Biochemist: The target is the phage tail assembly protein from Rhizobium leguminosarum.

Target sequence: MITYQLSKPVEHGGHTYQNLSFRAPETGDLIAAEQFKGQISQTVAMLAMMSDVPLPAFKRVPLRELYQIMELTKDFLGNALATTGD

Starting binder: SFLFNDSIPIEVTDEDIKALRSMLFALLKMGLLEDFLNLFTEEEAREIRRRMRSPEFQRFARRLLRGEPSEEDRRFLQFMLRMLRAAEERYQN

Modelled complex:
């Protein structure tokens, strides 16, 4: 379990997301992510599912923090996305 | 283009440097460069690639990934921050 605190909360659907927890990815996450075009979109979909944050809410995470999250979760994502990124 | 106008100074804070290191890691070590460049026009992507291929940029990248950027790296940090800001605007739209 990897954790990350957003610098500012994200509001979506009456919920507030600030302290994110990422589990290791599962096969279903990989399959669902393959439906998105582009590696950034696939990565965002993976992270949203791994954190149980709705994709629309996760899309509001600032890009600079997305890169920080990607680096933090690199061992989870590197193994999983190597098979989907071409 | 404003993106490549090195004569316009911008301030680069320590927090910016941290974000730029993570961005550079994603682009170079996680294979996200081509997808990142899709946020830009073909002309913009071509110039970004040209700058990132230079030996000077490659030395800067190694220093930044180690967390040790030098004074000489100021223009590259500014360039990367302009890229990040442009990408943030285009990603949100």
């Amino acid at each position: 379990m990897i954790t990350y605190q957003l610098s500012k909360p994200v509001e979506h659907g009456g919920h507030t997301y600030q302290n994110l927890s990422f589990r290791a990815p599962e096969t279903g996450d990989l399959i669902a992510a393959e439906q998105f075009k582009g590696q950034i979109s696939q990565t965002v979909a993976m992270l949203a599912m791994m954190s149980d944050v709705p994709l629309p809410a996760f899309k509001r995470v600032p890009l600079r923090e997305l890169y920080q999250i990607m680096e933090l979760t690199k061992d989870f994502l590197g193994n999983a996305l190597a098979t989907t990124g071409d | 283009s404003f993106l490549f106008n090195d004569s316009i100074p911008i301030e680069v804070t320590d927090e910016d440097i941290k974000a730029l290191r993570s961005m550079l890691f994603a682009l170079l070590k996680m294979g996200l460069l081509e997808d990142f460049l899709n946020l830009f026009t073909e002309e913009e992507a071509r110039e970004i690639r040209r700058r990132m291929r230079s030996p000077e940029f490659q030395r800067f990248a190694r220093r930044l990934l180690r967390g040790e950027p030098s004074e000489e790296d100021r223009r590259f940090l500014q360039f990367m921050l302009r890229m990040l800001r442009a990408a943030e605007e285009r990603y949100q739209n």

Structural biologist: Every structure and binding effect here is computed rather than measured.

Biochemist: In the first round, does R85N weaken the binder?

Structural biologist: No, predicted binding is stronger, in fact. In binder helix 5, R85 sits close to the target's R64, another positive charge. Asparagine hydrogen-bonds to R64 instead, probably also relieving repulsion. This becomes the running best.

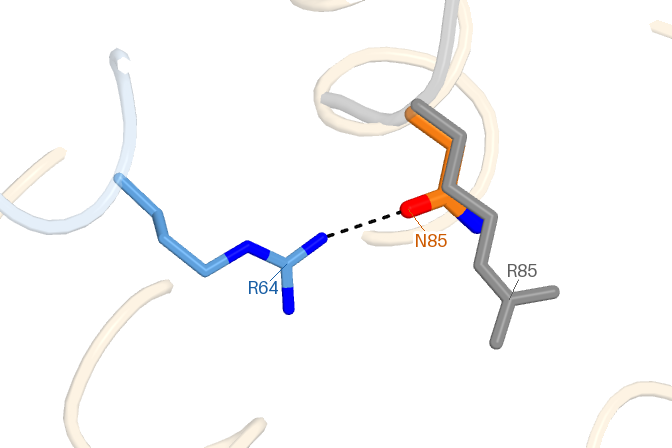
R85N is shown beside target R64, with the old side chain gray, the new one orange and the target blue. In every panel, a dashed line is a polar contact in that particular model; the discussion ignores those that don't recur across predictions.

Biochemist: Any binding penalty from R21Y?

Structural biologist: Yes, a large predicted penalty. R21, in binder helix 1, forms a salt bridge with target E71. Tyrosine lacks the charge for that, a likely cause, though the variant cannot be placed reliably on the target.

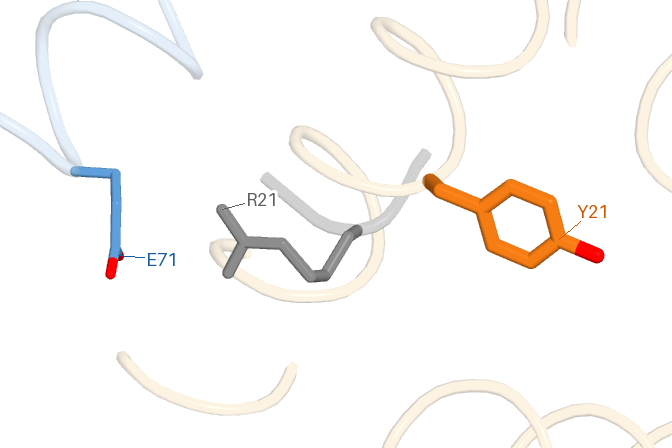
R21Y is shown with target E71.

Biochemist: Does L81S make the binder stickier?

Structural biologist: No, it is predicted to be less sticky. The binder's L81, in helix 5, only grazes target R64, and serine makes no lasting contact. So faint a contact hardly explains the drop.

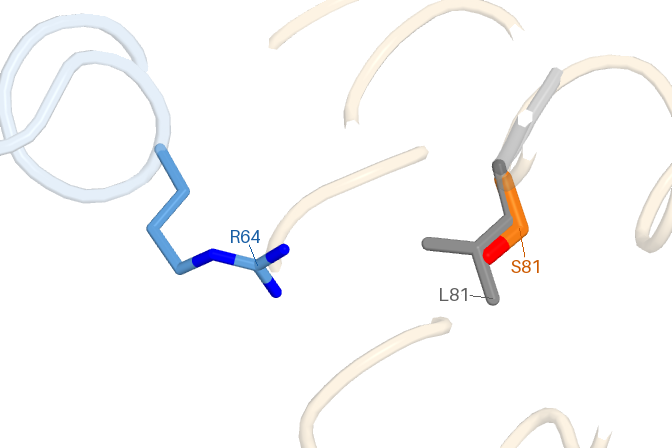
L81S appears beside target R64.

Biochemist: Might A19K make it a weaker binder?

Structural biologist: Yes, far weaker in the prediction. A19, in binder helix 1, rests against target R64. Lysine also reaches target Q68, but a long, positive side chain beside arginine presumably costs more than that adds.

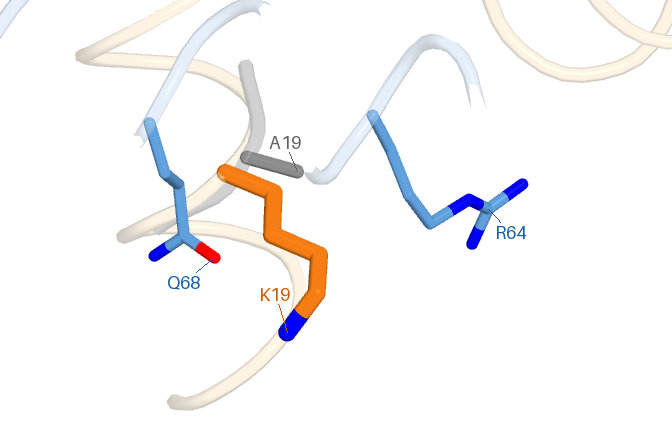
A19K is drawn with target R64 and Q68.

Biochemist: Is there a penalty for E88K?

Structural biologist: Yes, a heavy one is predicted. E88, in binder helix 5, lies against target L63 and R64, forming a salt bridge with R64 and a hydrogen bond to its backbone. The variant's position is uncertain, but lysine would probably repel that arginine.

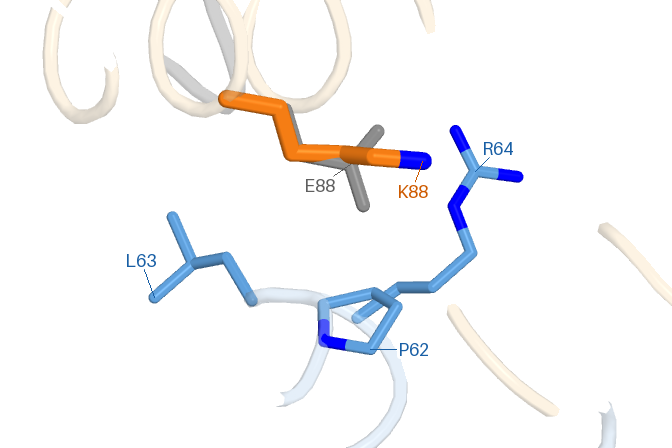
E88K is overlaid on the earlier design's pose, with target P62, L63 and R64.

Biochemist: Is the binder stickier with S22V?

Structural biologist: No, far less sticky, as modelled. S22, in binder helix 1, nestles against target Y67 and Q68 and hydrogen-bonds to E71. Valine removes the hydroxyl and adds a branch. Either could hurt, but there is no dependable bound structure to tell us.

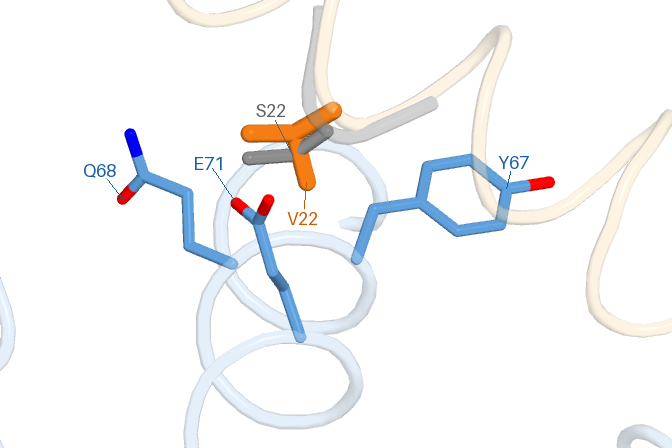
S22V is shown with target Y67, Q68 and E71.

Biochemist: Could you tell me whether F36R weakens binding?

Structural biologist: Yes, predicted binding is much weaker. F36, in binder helix 2, brushes target I40 and Y67. A charge may be unwelcome beside these largely nonpolar residues, though the variant finds no convincing placement.

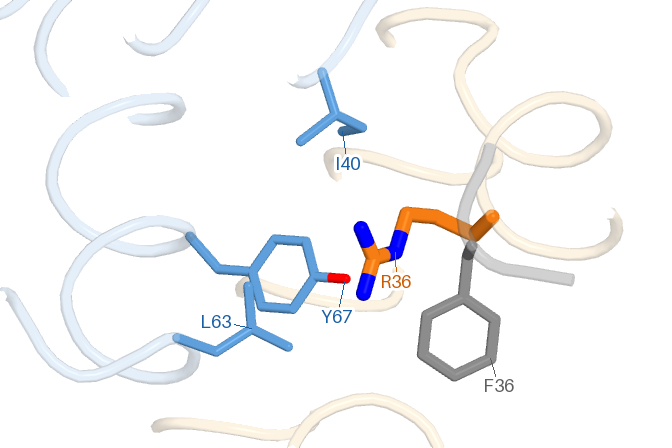
F36R appears with target I40, L63 and Y67.

Biochemist: Any penalty from L32M?

Structural biologist: None; it's a predicted bonus. L32, in binder helix 2, contacts target Q39 and M70. Methionine keeps those and adds I40, suggesting that its longer, flexible chain fits this patch better. It joins R85N in the running best.

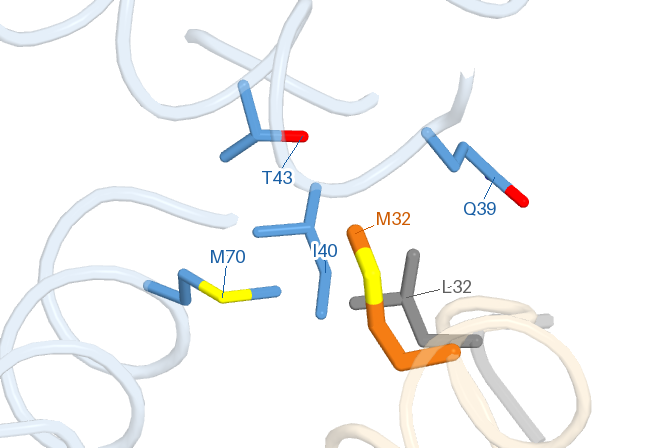
L32M is drawn with target Q39, I40, T43 and M70.

Biochemist: Does G31Y make it stickier?

Structural biologist: No, less sticky by prediction. Either residue in this binder loop merely skims target Q39, while binder A19 loses contact with target R64. The loop may need glycine's backbone freedom, but the contacts don't settle it.

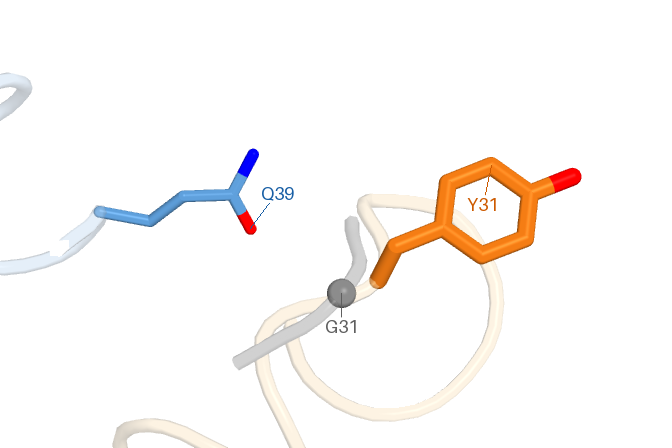
G31Y is shown beside target Q39.

Biochemist: I wonder whether M32F gives a weaker binder.

Structural biologist: Not weaker, just about equivalent in the prediction. Phenylalanine keeps methionine's contacts with target Q39, I40 and M70 and adds T43, while binder A19 parts from target R64. The ring seems tolerated, but the running best keeps methionine.

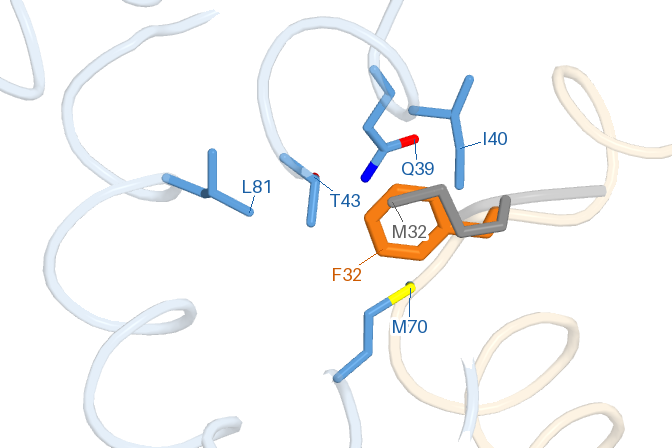
M32F appears with target Q39, I40, T43, M70 and L81.

Biochemist: Does Q92N carry a penalty?

Structural biologist: None to speak of is predicted, and no bonus either. Q92, in binder helix 5, lightly touches the target from K59 to P62. The shorter asparagine holds no stable contact, so that touch probably matters little. Glutamine stays.

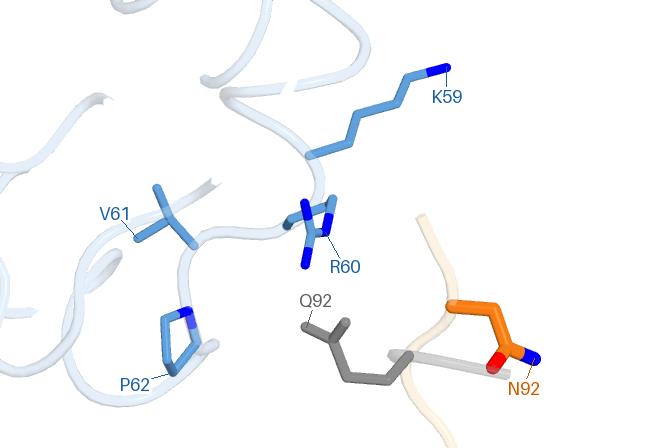
Q92N is drawn with target K59, R60, V61 and P62.

Biochemist: Does M23I help the binder stick?

Structural biologist: No, it is computed to be far less sticky. Both residues, in binder helix 1, lean on target Y67. Binder F36 now presses on Y67 too, and binder M30 loses its backbone hydrogen bond to target Q39. Isoleucine's branching may disturb the fit, though these shifts hardly account for the size of the loss.

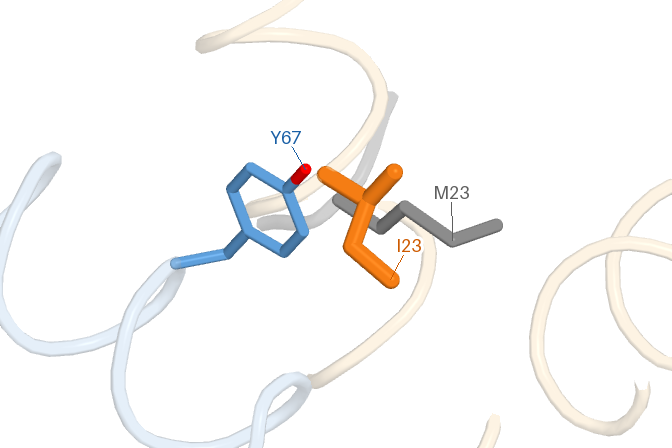
M23I is shown with target Y67.

Biochemist: With M32 now in place, does F36R weaken the binder?

Structural biologist: Yes, it is again predicted to be far weaker. Where phenylalanine only skims the target, arginine now lies against I40 and hydrogen-bonds to Y67, while binder M30 loses its bond to target Q39. Partly burying a charge may outweigh the new contacts.

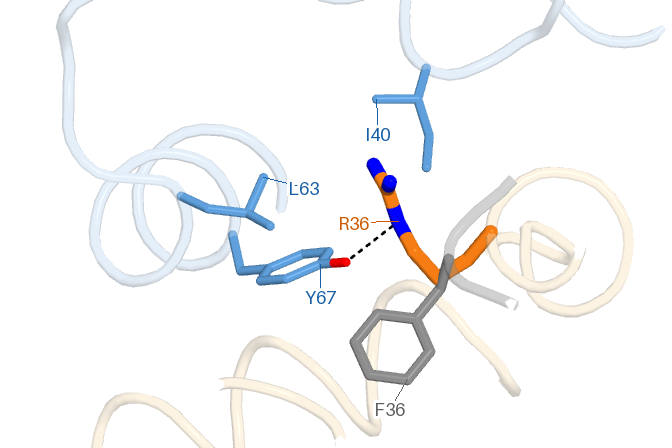
F36R is drawn beside target I40, L63 and Y67.

Biochemist: Any binding cost from F25Y?

Structural biologist: Essentially no predicted cost, and no bonus. Either ring, in binder helix 1, lies along target E71 and K74. Binder A19 loses its contact with target R64, and binder M30 its bond to target Q39, suggesting neither is essential. Phenylalanine stays.

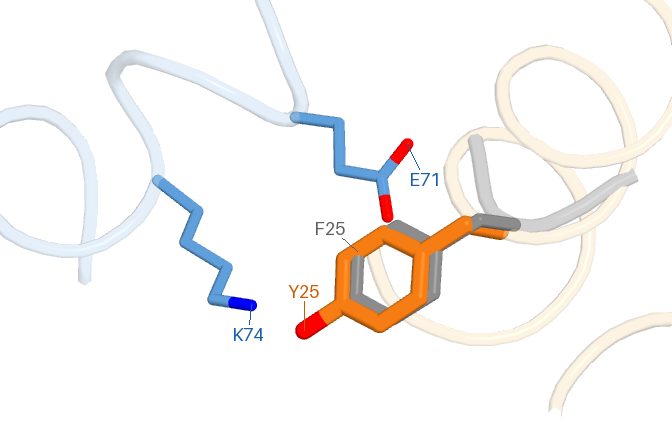
F25Y appears with target E71 and K74.

Biochemist: Is it stickier with E88Q?

Structural biologist: No, about equally sticky as modelled, so glutamate stays. Glutamine keeps the hydrogen bond to target R64's backbone but gives up the salt bridge and the packing against L63 and R64. Binder N85 also loses its bond to that arginine. Taken with E88K and R85N, this suggests that avoiding positive charge here matters more than those lost bonds.

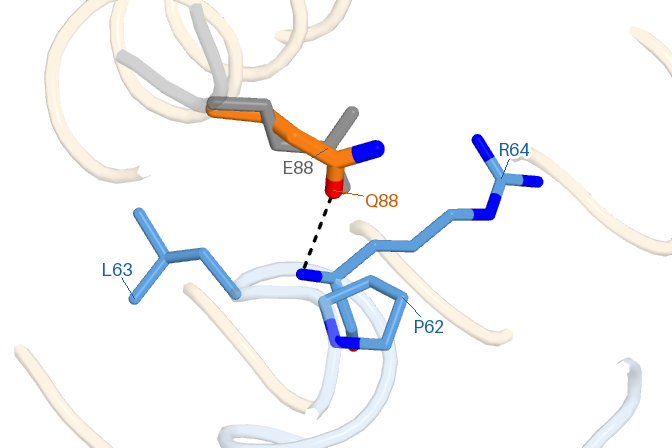
E88Q is shown with target P62, L63 and R64.

Biochemist: Would M30F make it a weaker binder?

Structural biologist: Yes, the prediction is much weaker. M30, in the binder loop, contacts target M70, K74 and L77. Phenylalanine trades K74 for target G78 and L81 and loses the backbone bond to Q39. The rigid ring probably cannot settle where methionine does.

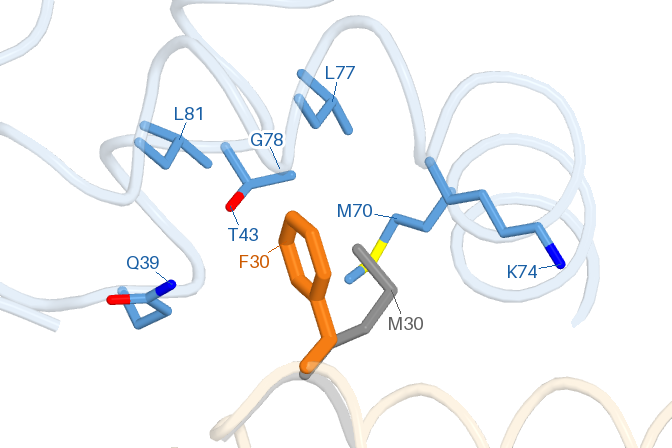
M30F is drawn with target Q39, T43, M70, K74, L77, G78 and L81.

Biochemist: Any penalty from L84A?

Structural biologist: Yes, a steep computed penalty. L84, in binder helix 5, sits against target R64 and Y67, whereas alanine keeps no firm contact. Binder D16 and A19 lose their hold on target R64, and binder M30 its bond to target Q39, although binder E88 gains contact with target P62 and L63's backbone. Leucine's bulk seems to steady this region.

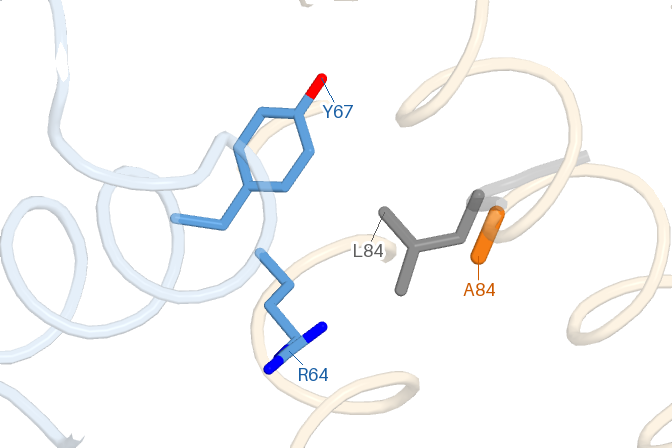
L84A appears with target R64 and Y67.

Biochemist: Does F36H make the binder stickier?

Structural biologist: Yes, it is predicted to be stickier and becomes the running best. Phenylalanine only grazes target I40 and Y67, whereas histidine rests against Y67 and hydrogen-bonds to it, though binder M30 loses its bond to target Q39. Arginine can also bond to Y67, so histidine's advantage probably lies in being compact and mostly uncharged.

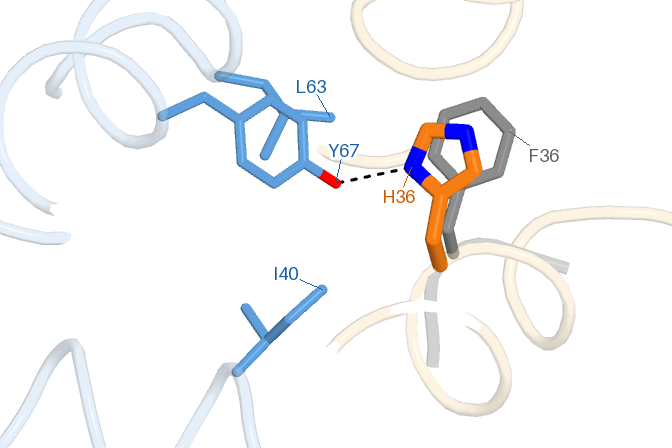
F36H is shown with target I40, L63 and Y67.

Biochemist: Which design is best overall?

Structural biologist: The one carrying the mutations R85N+L32M+F36H. It is predicted to bind far better than the start, with a confidently modelled interface.

Final binder: SFLFNDSIPIEVTDEDIKALRSMLFALLKMGMLEDHLNLFTEEEAREIRRRMRSPEFQRFARRLLRGEPSEEDRRFLQFMLRMLNAAEERYQN

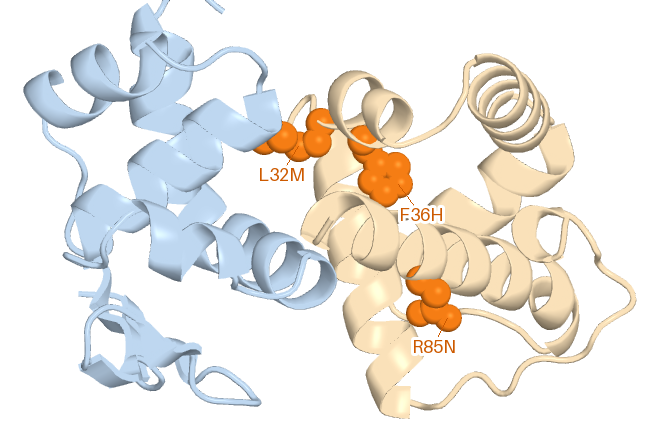
The whole final complex shows the target in pale blue and the binder in pale orange, with side chains changed from the start as orange spheres.

Biochemist: So what does this target want from a binder?

Structural biologist: Around target R64, the predictions favor a binder with small alanine at 19, bulky leucine at 84, neutral asparagine at 85, and glutamate or glutamine at 88. Around target Y67 and E71, they favor arginine at binder position 21 for its salt bridge, serine at 22 and histidine at 36 for compact hydrogen bonding, and unbranched methionine at 23. Against target M70, they favor flexible methionine at binder position 30 and methionine or phenylalanine at 32, with glycine between them.

They disfavor positive charge at binder positions 19, 36, 85 and 88, branching near the backbone at 22 and 23, aromatic rings at 21, 30 and 31, and shrinking the leucines at 81 and 84.